The target was a SUKH superfamily protein from Achromobacter.

Target sequence: MTSQAQRFLDHLSAHGWTVLRTTPTATPAIAPFEAYGYGAFLATFTELHNADQTRWFLSAADHDGTANSACPWHTLRDISLEAALDDAGRQAVLDFWQQHTPIYMSVAGDYEFLAMERDSGRIVHGIEPEFEDIRVVSPNLGALFEDMIAGRATAAFLA

Starting minibinder sequence: MDERIERLIRFIYRFMEVYGLPPEARDRVARAAEASGDADRLREELRRFLGEFARAHLARPRR

Predicted structure:
């Protein structure tokens, strides 16, 4: 994962993204994000966003709430909870985010996310608050990176 | 009203409340919601409004 992650960061940097790297030797354990290589990916950077900052990969600081972010992912989840029409709708939002870890957000068009399913490492795409339309876009993080580098369908998220 | 559309409208209004979007933006969303006779088209318009407002307020440098 670490060398594959560095190849992915090289690709993004070559395509105009802001990439602030870190060395993993001093990085504390990033639980619960260790599964399926996500912790190793988070250990490689502190900022990873496009030129106008409308698309970004969530950092370790975003996940632990220490980032000074204008758009924390928890705030948008909380807005989805308040938008739900009943208790069943609220529970569906809670269940989704208990089972998935957000890895990427975009406000360049729709409010979109990519998330990793905690129990499988599968990568899903969604547009909050429309959780009915969630779909798998990659079997894992490494395959996602290779598809994006190769310019396949998921490379659209890097535009 | 389609429940997904009602949820999306509620999401957008709460989003605007949290980030302090101008009243004109709320009026545009309200008019788009009232004018559309096509649930899919209305959803698409509301998503575009959300993206426009998010770009205006969320695309600034992180602090």
């Amino acid at each position: 994962m670490t060398s594959q992650a560095q190849r992915f960061l090289d690709h993004l940097s070559a395509h105009g993204w802001t990439v602030l790297r870190t060395t993993p030797t001093a990085t504390p354990a990033i639980a619960p994000f260790e599964a399926y290589g996500y912790g190793a990916f988070l250990a490689t950077f502190t900022e990873l966003h496009n030129a106008d900052q409308t698309r970004w990969f969530l950092s370790a600081a975003d996940h632990d709430g220490t980032a000074n972010s204008a758009c924390p992912w928890h705030t948008l989840r909380d807005i989805s909870l308040e938008a739900a029409l009943d208790d069943a709708g609220r529970q569906a939002v809670l269940d989704f985010w208990q089972q998935h870890t957000p890895i990427y957000m975009s406000v360049a068009g729709d409010y979109e996310f990519l998330a990793m399913e905690r129990d499988s490492g599968r990568i899903v795409h969604g547009i909050e608050p429309e959780f009915e339309d969630i779909r798998v876009v990659s079997p894992n993080l490494g395959a996602l990176f290779e598809d994006m580098i190769a310019g396949r369908a998921t490379a659209a998220f890097l535009a | 009203m389609d429940e997904r559309i009602e949820r999306l409208i509620r999401f957008i209004y709460r989003f605007m409340e949290v980030y302090g979007l101008p009243p004109e933006a709320r009026d545009r969303v309200a008019r788009a919601a009232e004018a559309s006779g096509d649930a899919d088209r209305l959803r698409e318009e509301l998503r575009r409004f959300l993206g426009e407002f998010a770009r205006a307020h969320l695309a600034r440098p992180r602090r």

All structures and binding effects described here were computational predictions, not experimental measurements.

For the Glu3Tyr/Arg7Leu variant, expected binding was on par with the starting design's, and the pair was not kept. In the binder's first helix, Leu7 stayed against target Ala83 and Pro129 but lacked the arginine's salt bridge to Glu132. Tyr3 added a hydrogen bond to that same target glutamate, possibly offsetting the loss.

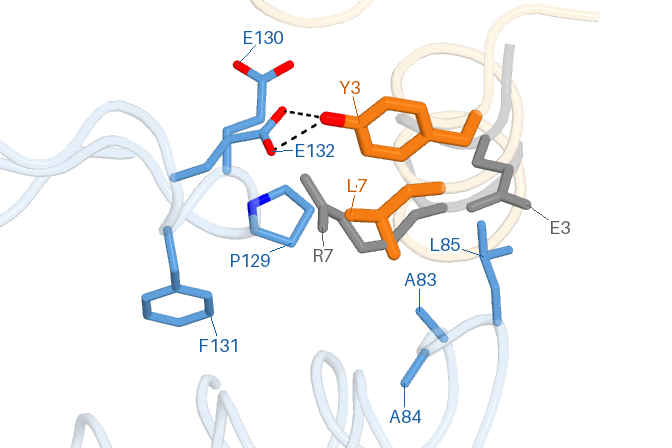
Arg7Leu/Glu3Tyr near target Ala83, Leu85, Pro129 and Glu132, with old side chains gray, new ones orange and target residues blue. Dashes in these pictures mark polar contacts in a single prediction; only those that persist from model to model count as bonds in the text.

In this binder, Glu6Ala/Phe11Ile reduced predicted binding and was discarded. Ala6 still touched target Leu85. Ile11 retained target Ile79, Ala83 and Pro129 but no longer reached Ser80, suggesting that a smaller, branched side chain filled this largely nonpolar site less well than a ring.

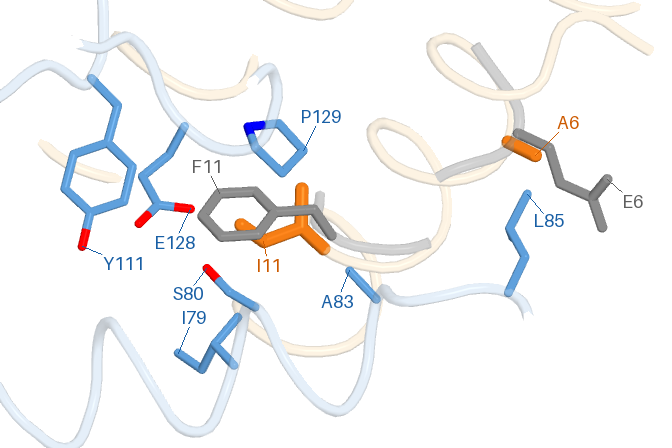
Phe11Ile/Glu6Ala with target Ile79, Ser80, Ala83, Leu85 and Pro129.

The Arg55Trp/Arg62Met variant's modelled grip on the target was no tighter or looser than before, so the starting design remained the running best. In the binder's third helix, Trp55 kept target Thr54 but lost the arginine's hydrogen bond to the Ala108 backbone. Met62 settled against target Trp56, a nonpolar contact that may have compensated.

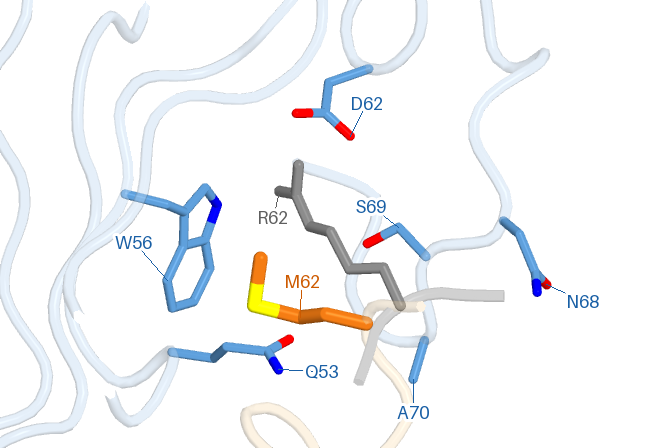
Arg62Met near target Trp56, Asn68 and Ser69.

In the presence of Arg4Met/Leu50Gly, computed binding appeared diminished, and both replacements were dropped. Binder Arg4 had formed salt bridges with target Glu130, Glu132 and Asp133, whereas neutral methionine merely rested against Glu130. Gly50 gained a backbone hydrogen bond to target Tyr111, but glycine tends to destabilize helices, so either replacement could have been responsible.

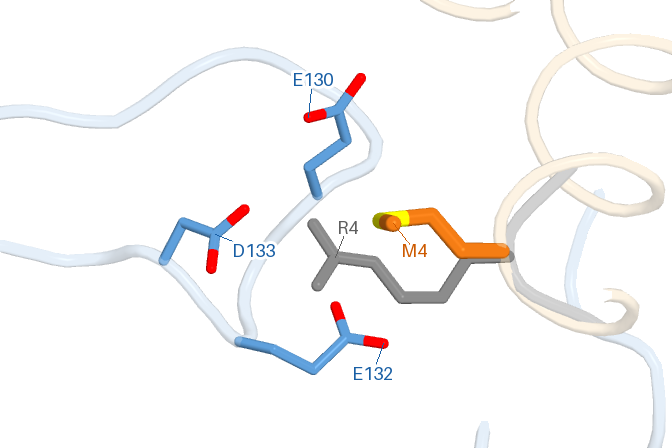
Arg4Met beside target Glu130, Glu132 and Asp133.

For Arg7Tyr/Arg10Gln, expected binding matched that of the running best, which stayed in place. Tyr7 lay along target Ala83, Ala84, Leu85 and Pro129, without the salt bridge to Glu132. Gln10 gave up the hydrogen bonds to the target backbone from Glu82 to Ala84. The ring's contacts, or a new salt bridge between binder Arg47 and target Asp133, may have balanced these losses.

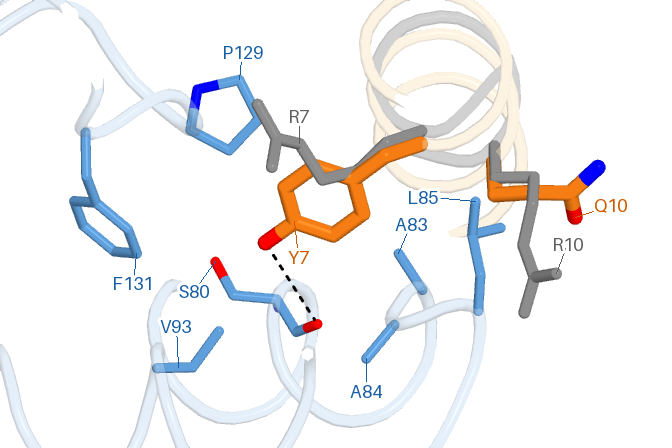
Arg7Tyr/Arg10Gln with target Ala83, Ala84, Leu85 and Pro129.

Phe11Tyr/Ala54Leu boosted predicted binding, and this variant became the running best. Tyr11 preserved the phenylalanine's contacts and added a hydrogen bond to the backbone of target Leu76. Binder Ala54 had touched only target Val107, while the longer leucine also reached Leu76 and Tyr111. Both plausibly improved the fit to this hydrophobic surface, although their contributions were not separated.

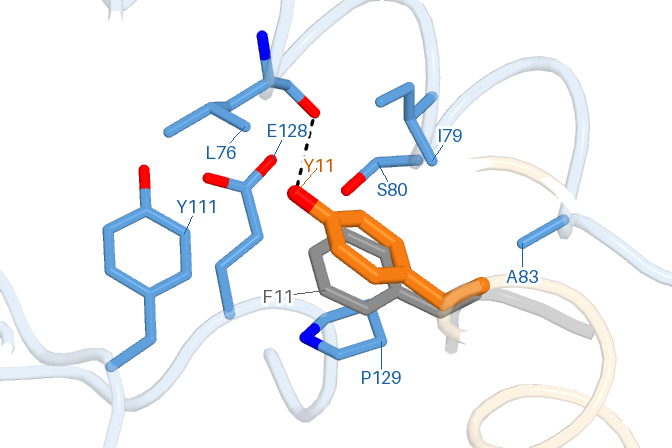
Phe11Tyr among target Leu76, Ile79, Ser80, Ala83 and Pro129.

The Leu54Trp/Arg55Tyr variant's modelled grip was far looser than before, and it was set aside. Trp54 added contact with target Cys71, but binder Tyr11 lost its bond to target Leu76, perhaps through crowding. Tyr55 lacked the hydrogen bonds that the arginine now made to the backbone of target Val107, Ala108 and Gly109. Since tryptophan had been tolerated at position 55 in an earlier pair, that loss might not have been the whole explanation.

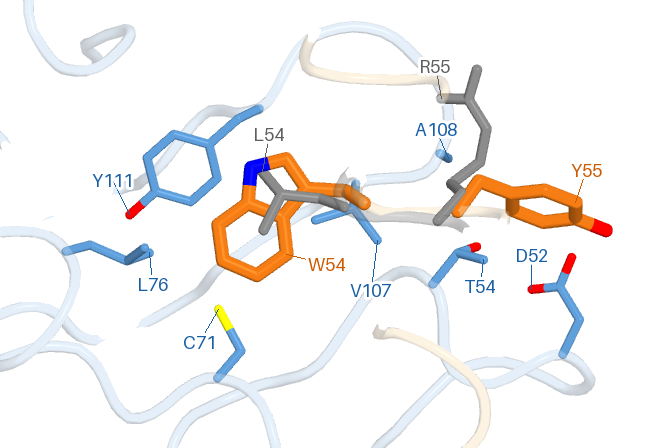
Leu54Trp/Arg55Tyr with target Thr54, Cys71, Leu76, Val107 and Tyr111.

With Arg10Val/Arg55Ser, computed binding appeared greatly diminished, and the pair was rejected. Val10 touched only target Ala83, and Ser55 hardly reached the target. Each arginine had previously been replaced without a net penalty, in other pairs. Here, short side chains removed backbone hydrogen bonds at both sites with little contact in return, which may explain the difference.

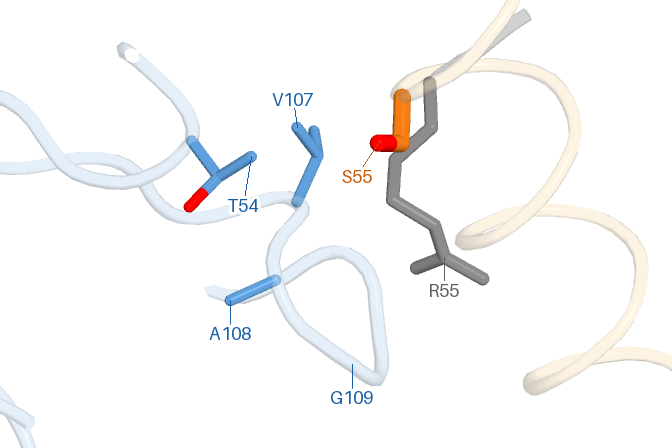
Arg55Ser opposite target Thr54, Val107, Ala108 and Gly109.

For the His57Arg/Leu58Val variant, expected binding was level with the running best's, and neither replacement was adopted at this step. Arg57 preserved the histidine's hydrogen bond to the backbone of target Ala70 and also met Cys71. Val58 touched target Cys71 as the leucine had, leaving the local interactions much the same.

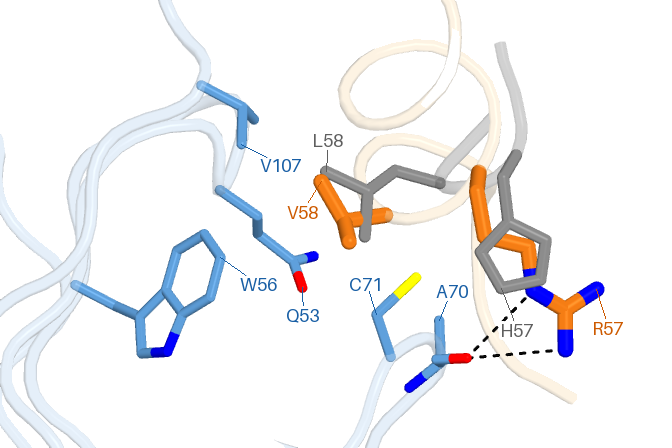
Leu58Val/His57Arg near target Ala70 and Cys71.

Arg7Tyr/Leu8Phe did not appreciably alter predicted binding and was not retained. Tyr7 hydrogen-bonded to the backbone of target Ser80 instead of Pro129, and Phe8 covered target Pro129 and Glu130 as the leucine had. Both sites apparently had room for a ring, though binder Arg4 and Arg7 no longer paired with target Glu132.

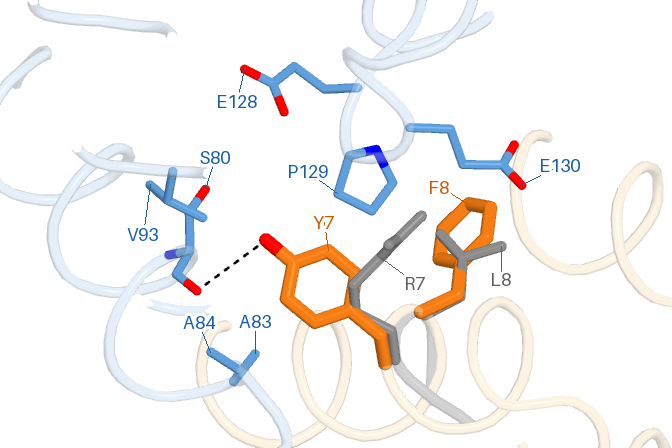
Arg7Tyr/Leu8Phe with target Ser80, Ala83, Pro129 and Glu130.

The Arg43Lys/Leu54Asn variant's modelled grip was much looser than before, and the running best stood. In the third helix, Lys43 maintained the salt bridge to target Glu130 and added one to Asp133. Asn54, however, made no lasting contact, and the binder shifted on the target. A polar amide was probably a poor substitute for leucine against target Leu76, Val107 and Tyr111.

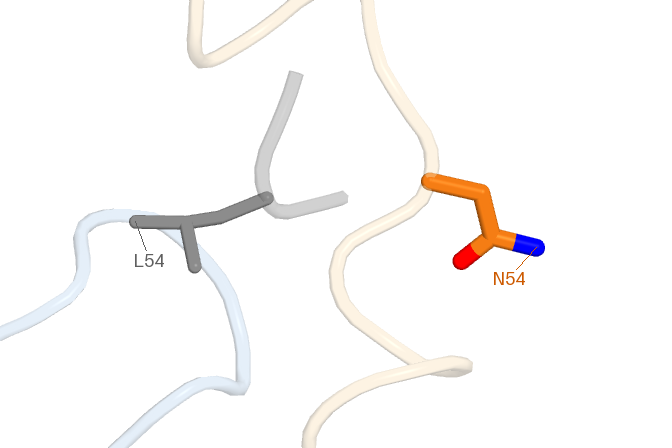
Leu54Asn, with the old binder laid onto the new pose and no target residue close enough to be drawn.

In the presence of Glu3Trp/Leu8Ser, computed binding appeared sharply diminished, and the pair was discarded. Trp3 only grazed target Leu85 and Glu132, while Ser8 all but lost the leucine's contact with target Pro129 and Glu130. Given the earlier tolerance of phenylalanine, position 8 seemed to need hydrophobic bulk, although Trp3 could have shared the blame.

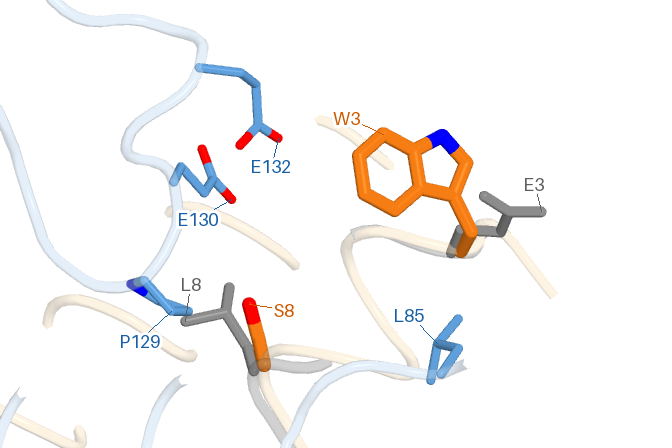
Leu8Ser/Glu3Trp near target Leu85, Pro129, Glu130 and Glu132.

For Leu8Val/Tyr11Trp, expected binding was far weaker than the running best's, so neither was kept. Val8 retained only target Pro129. Trp11 touched more of the target and hydrogen-bonded to Ser80, but the bond to the Leu76 backbone disappeared. Binder Leu54 also lost target Leu76, and binder His57 lost Ala70, suggesting that the larger ring disturbed the seating of the third helix.

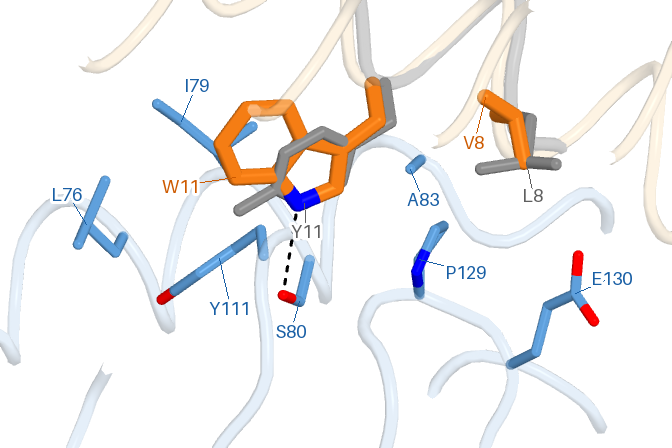
Tyr11Trp/Leu8Val with target Leu76, Ser80, Tyr111, Pro129 and Glu130.

In this binder, His57Arg/Pro61Val boosted predicted binding and was carried forward. Arg57 again bonded to the backbone of target Ala70 and lay against Cys71. Val61 met target Ala70, where the proline had made no persistent contact, and removing proline may also have steadied the end of the third helix. Because His57Arg had brought no gain alongside Leu58Val, Val61 was the likelier contributor, though it was not tested alone.

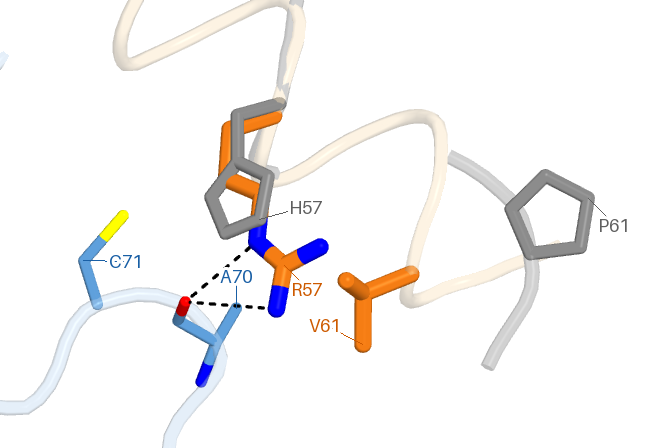
His57Arg/Pro61Val beside target Ala70 and Cys71.

The Glu3Arg/Leu21Phe variant's modelled grip was tighter than before, making it the running best. Arg3 kept the contact with target Leu85 and formed a salt bridge to Asp86, a charge reversal well suited to this acidic surface. Binder position 21, in a loop, had no stable target contact with either side chain, so any contribution from it was presumably indirect.

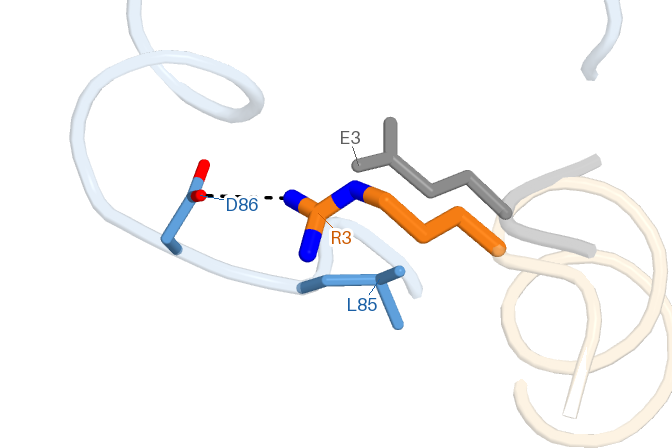
Glu3Arg next to target Leu85 and Asp86.

With Arg7Trp/Arg57Met, computed binding appeared greatly diminished, and the pair was dropped. Trp7 reached toward target Gly89 and Val93, abandoning Pro129 and Glu132. The tolerated leucine and tyrosine at this position had both stayed against target Pro129, so that contact may have mattered more than the charge. Met57 also lost the hydrogen bond to target Ala70.

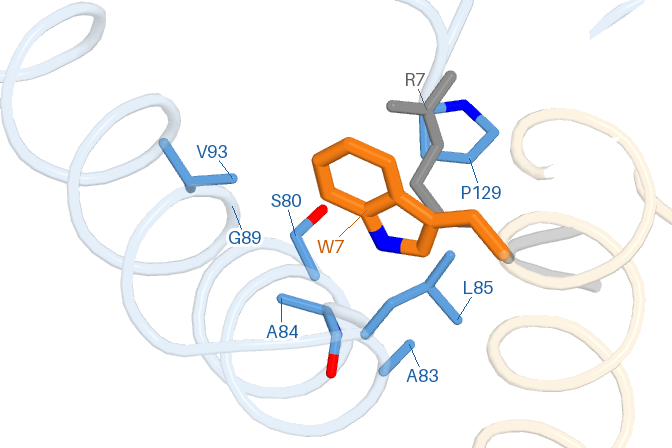
Arg7Trp among target Ala83, Leu85, Gly89, Val93 and Pro129.

For the Glu6Gln/Arg14Lys variant, expected binding was comparable to the running best's, and it was not adopted. Gln6 touched target Leu85 as the glutamate had. Lys14 stayed against target Ile79 and Glu82 without the salt bridge to the latter, suggesting that this ion pair contributed little.

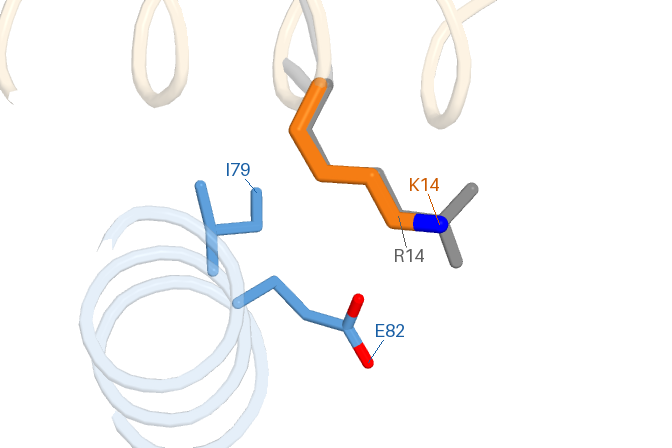
Arg14Lys with target Ile79 and Glu82.

Arg43His/Arg57Tyr reduced predicted binding and was rejected. His43, probably uncharged, offered target Glu130 a hydrogen bond in place of a salt bridge. Tyr57 kept the backbone bond to target Ala70, but both it and binder Leu54 lost contact with target Cys71. Either the weaker charge pairing or the reduced packing could have accounted for the decline.

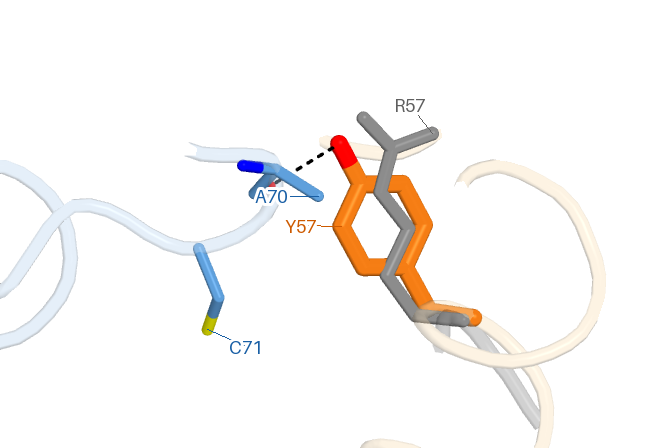
Arg57Tyr beside target Ala70 and Cys71.

The best design overall combined Phe11Tyr/Ala54Leu, His57Arg/Pro61Val and Glu3Arg/Leu21Phe. It had a confidently modelled interface and was predicted to bind far better than the starting design.

Final sequence: MDRRIERLIRYIYRFMEVYGFPPEARDRVARAAEASGDADRLREELRRFLGEFLRARLARVRR

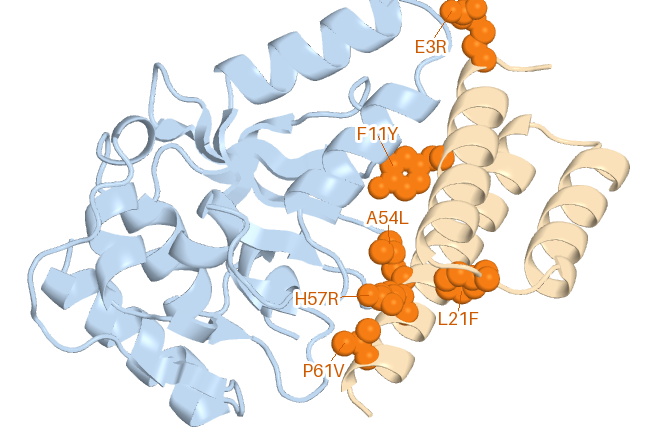
The final complex, with the target pale blue, the binder pale orange and side chains that differ from the start shown as orange spheres.

Because replacements came in pairs, preferences at single positions remained inferences. The predictions favored a closely fitted hydrophobic center: tyrosine at binder position 11, against target Ile79, Ala83 and Pro129 and bonded to the Leu76 backbone, and leucine at 54, against target Leu76, Val107 and Tyr111. Binder position 8 suited leucine or phenylalanine over target Pro129. Variants with tryptophan at 11 or 54, isoleucine at 11, asparagine at 54, or serine or valine at 8 all fared worse.

Around that center, the predictions favored arginines at binder positions 3, 4 and 43, facing target Asp86, Glu130, Glu132 and Asp133. They also favored long hydrogen-bond donors at binder positions 10, 55 and 57, reaching the target backbone near Ala83, Ala108 and Ala70, and valine over proline at 61. Binder positions 7 and 14 were more permissive. The main things to avoid were oversized rings in the center, loss of contact with target Pro129, and shortening the side chains at binder positions 10 and 55 together.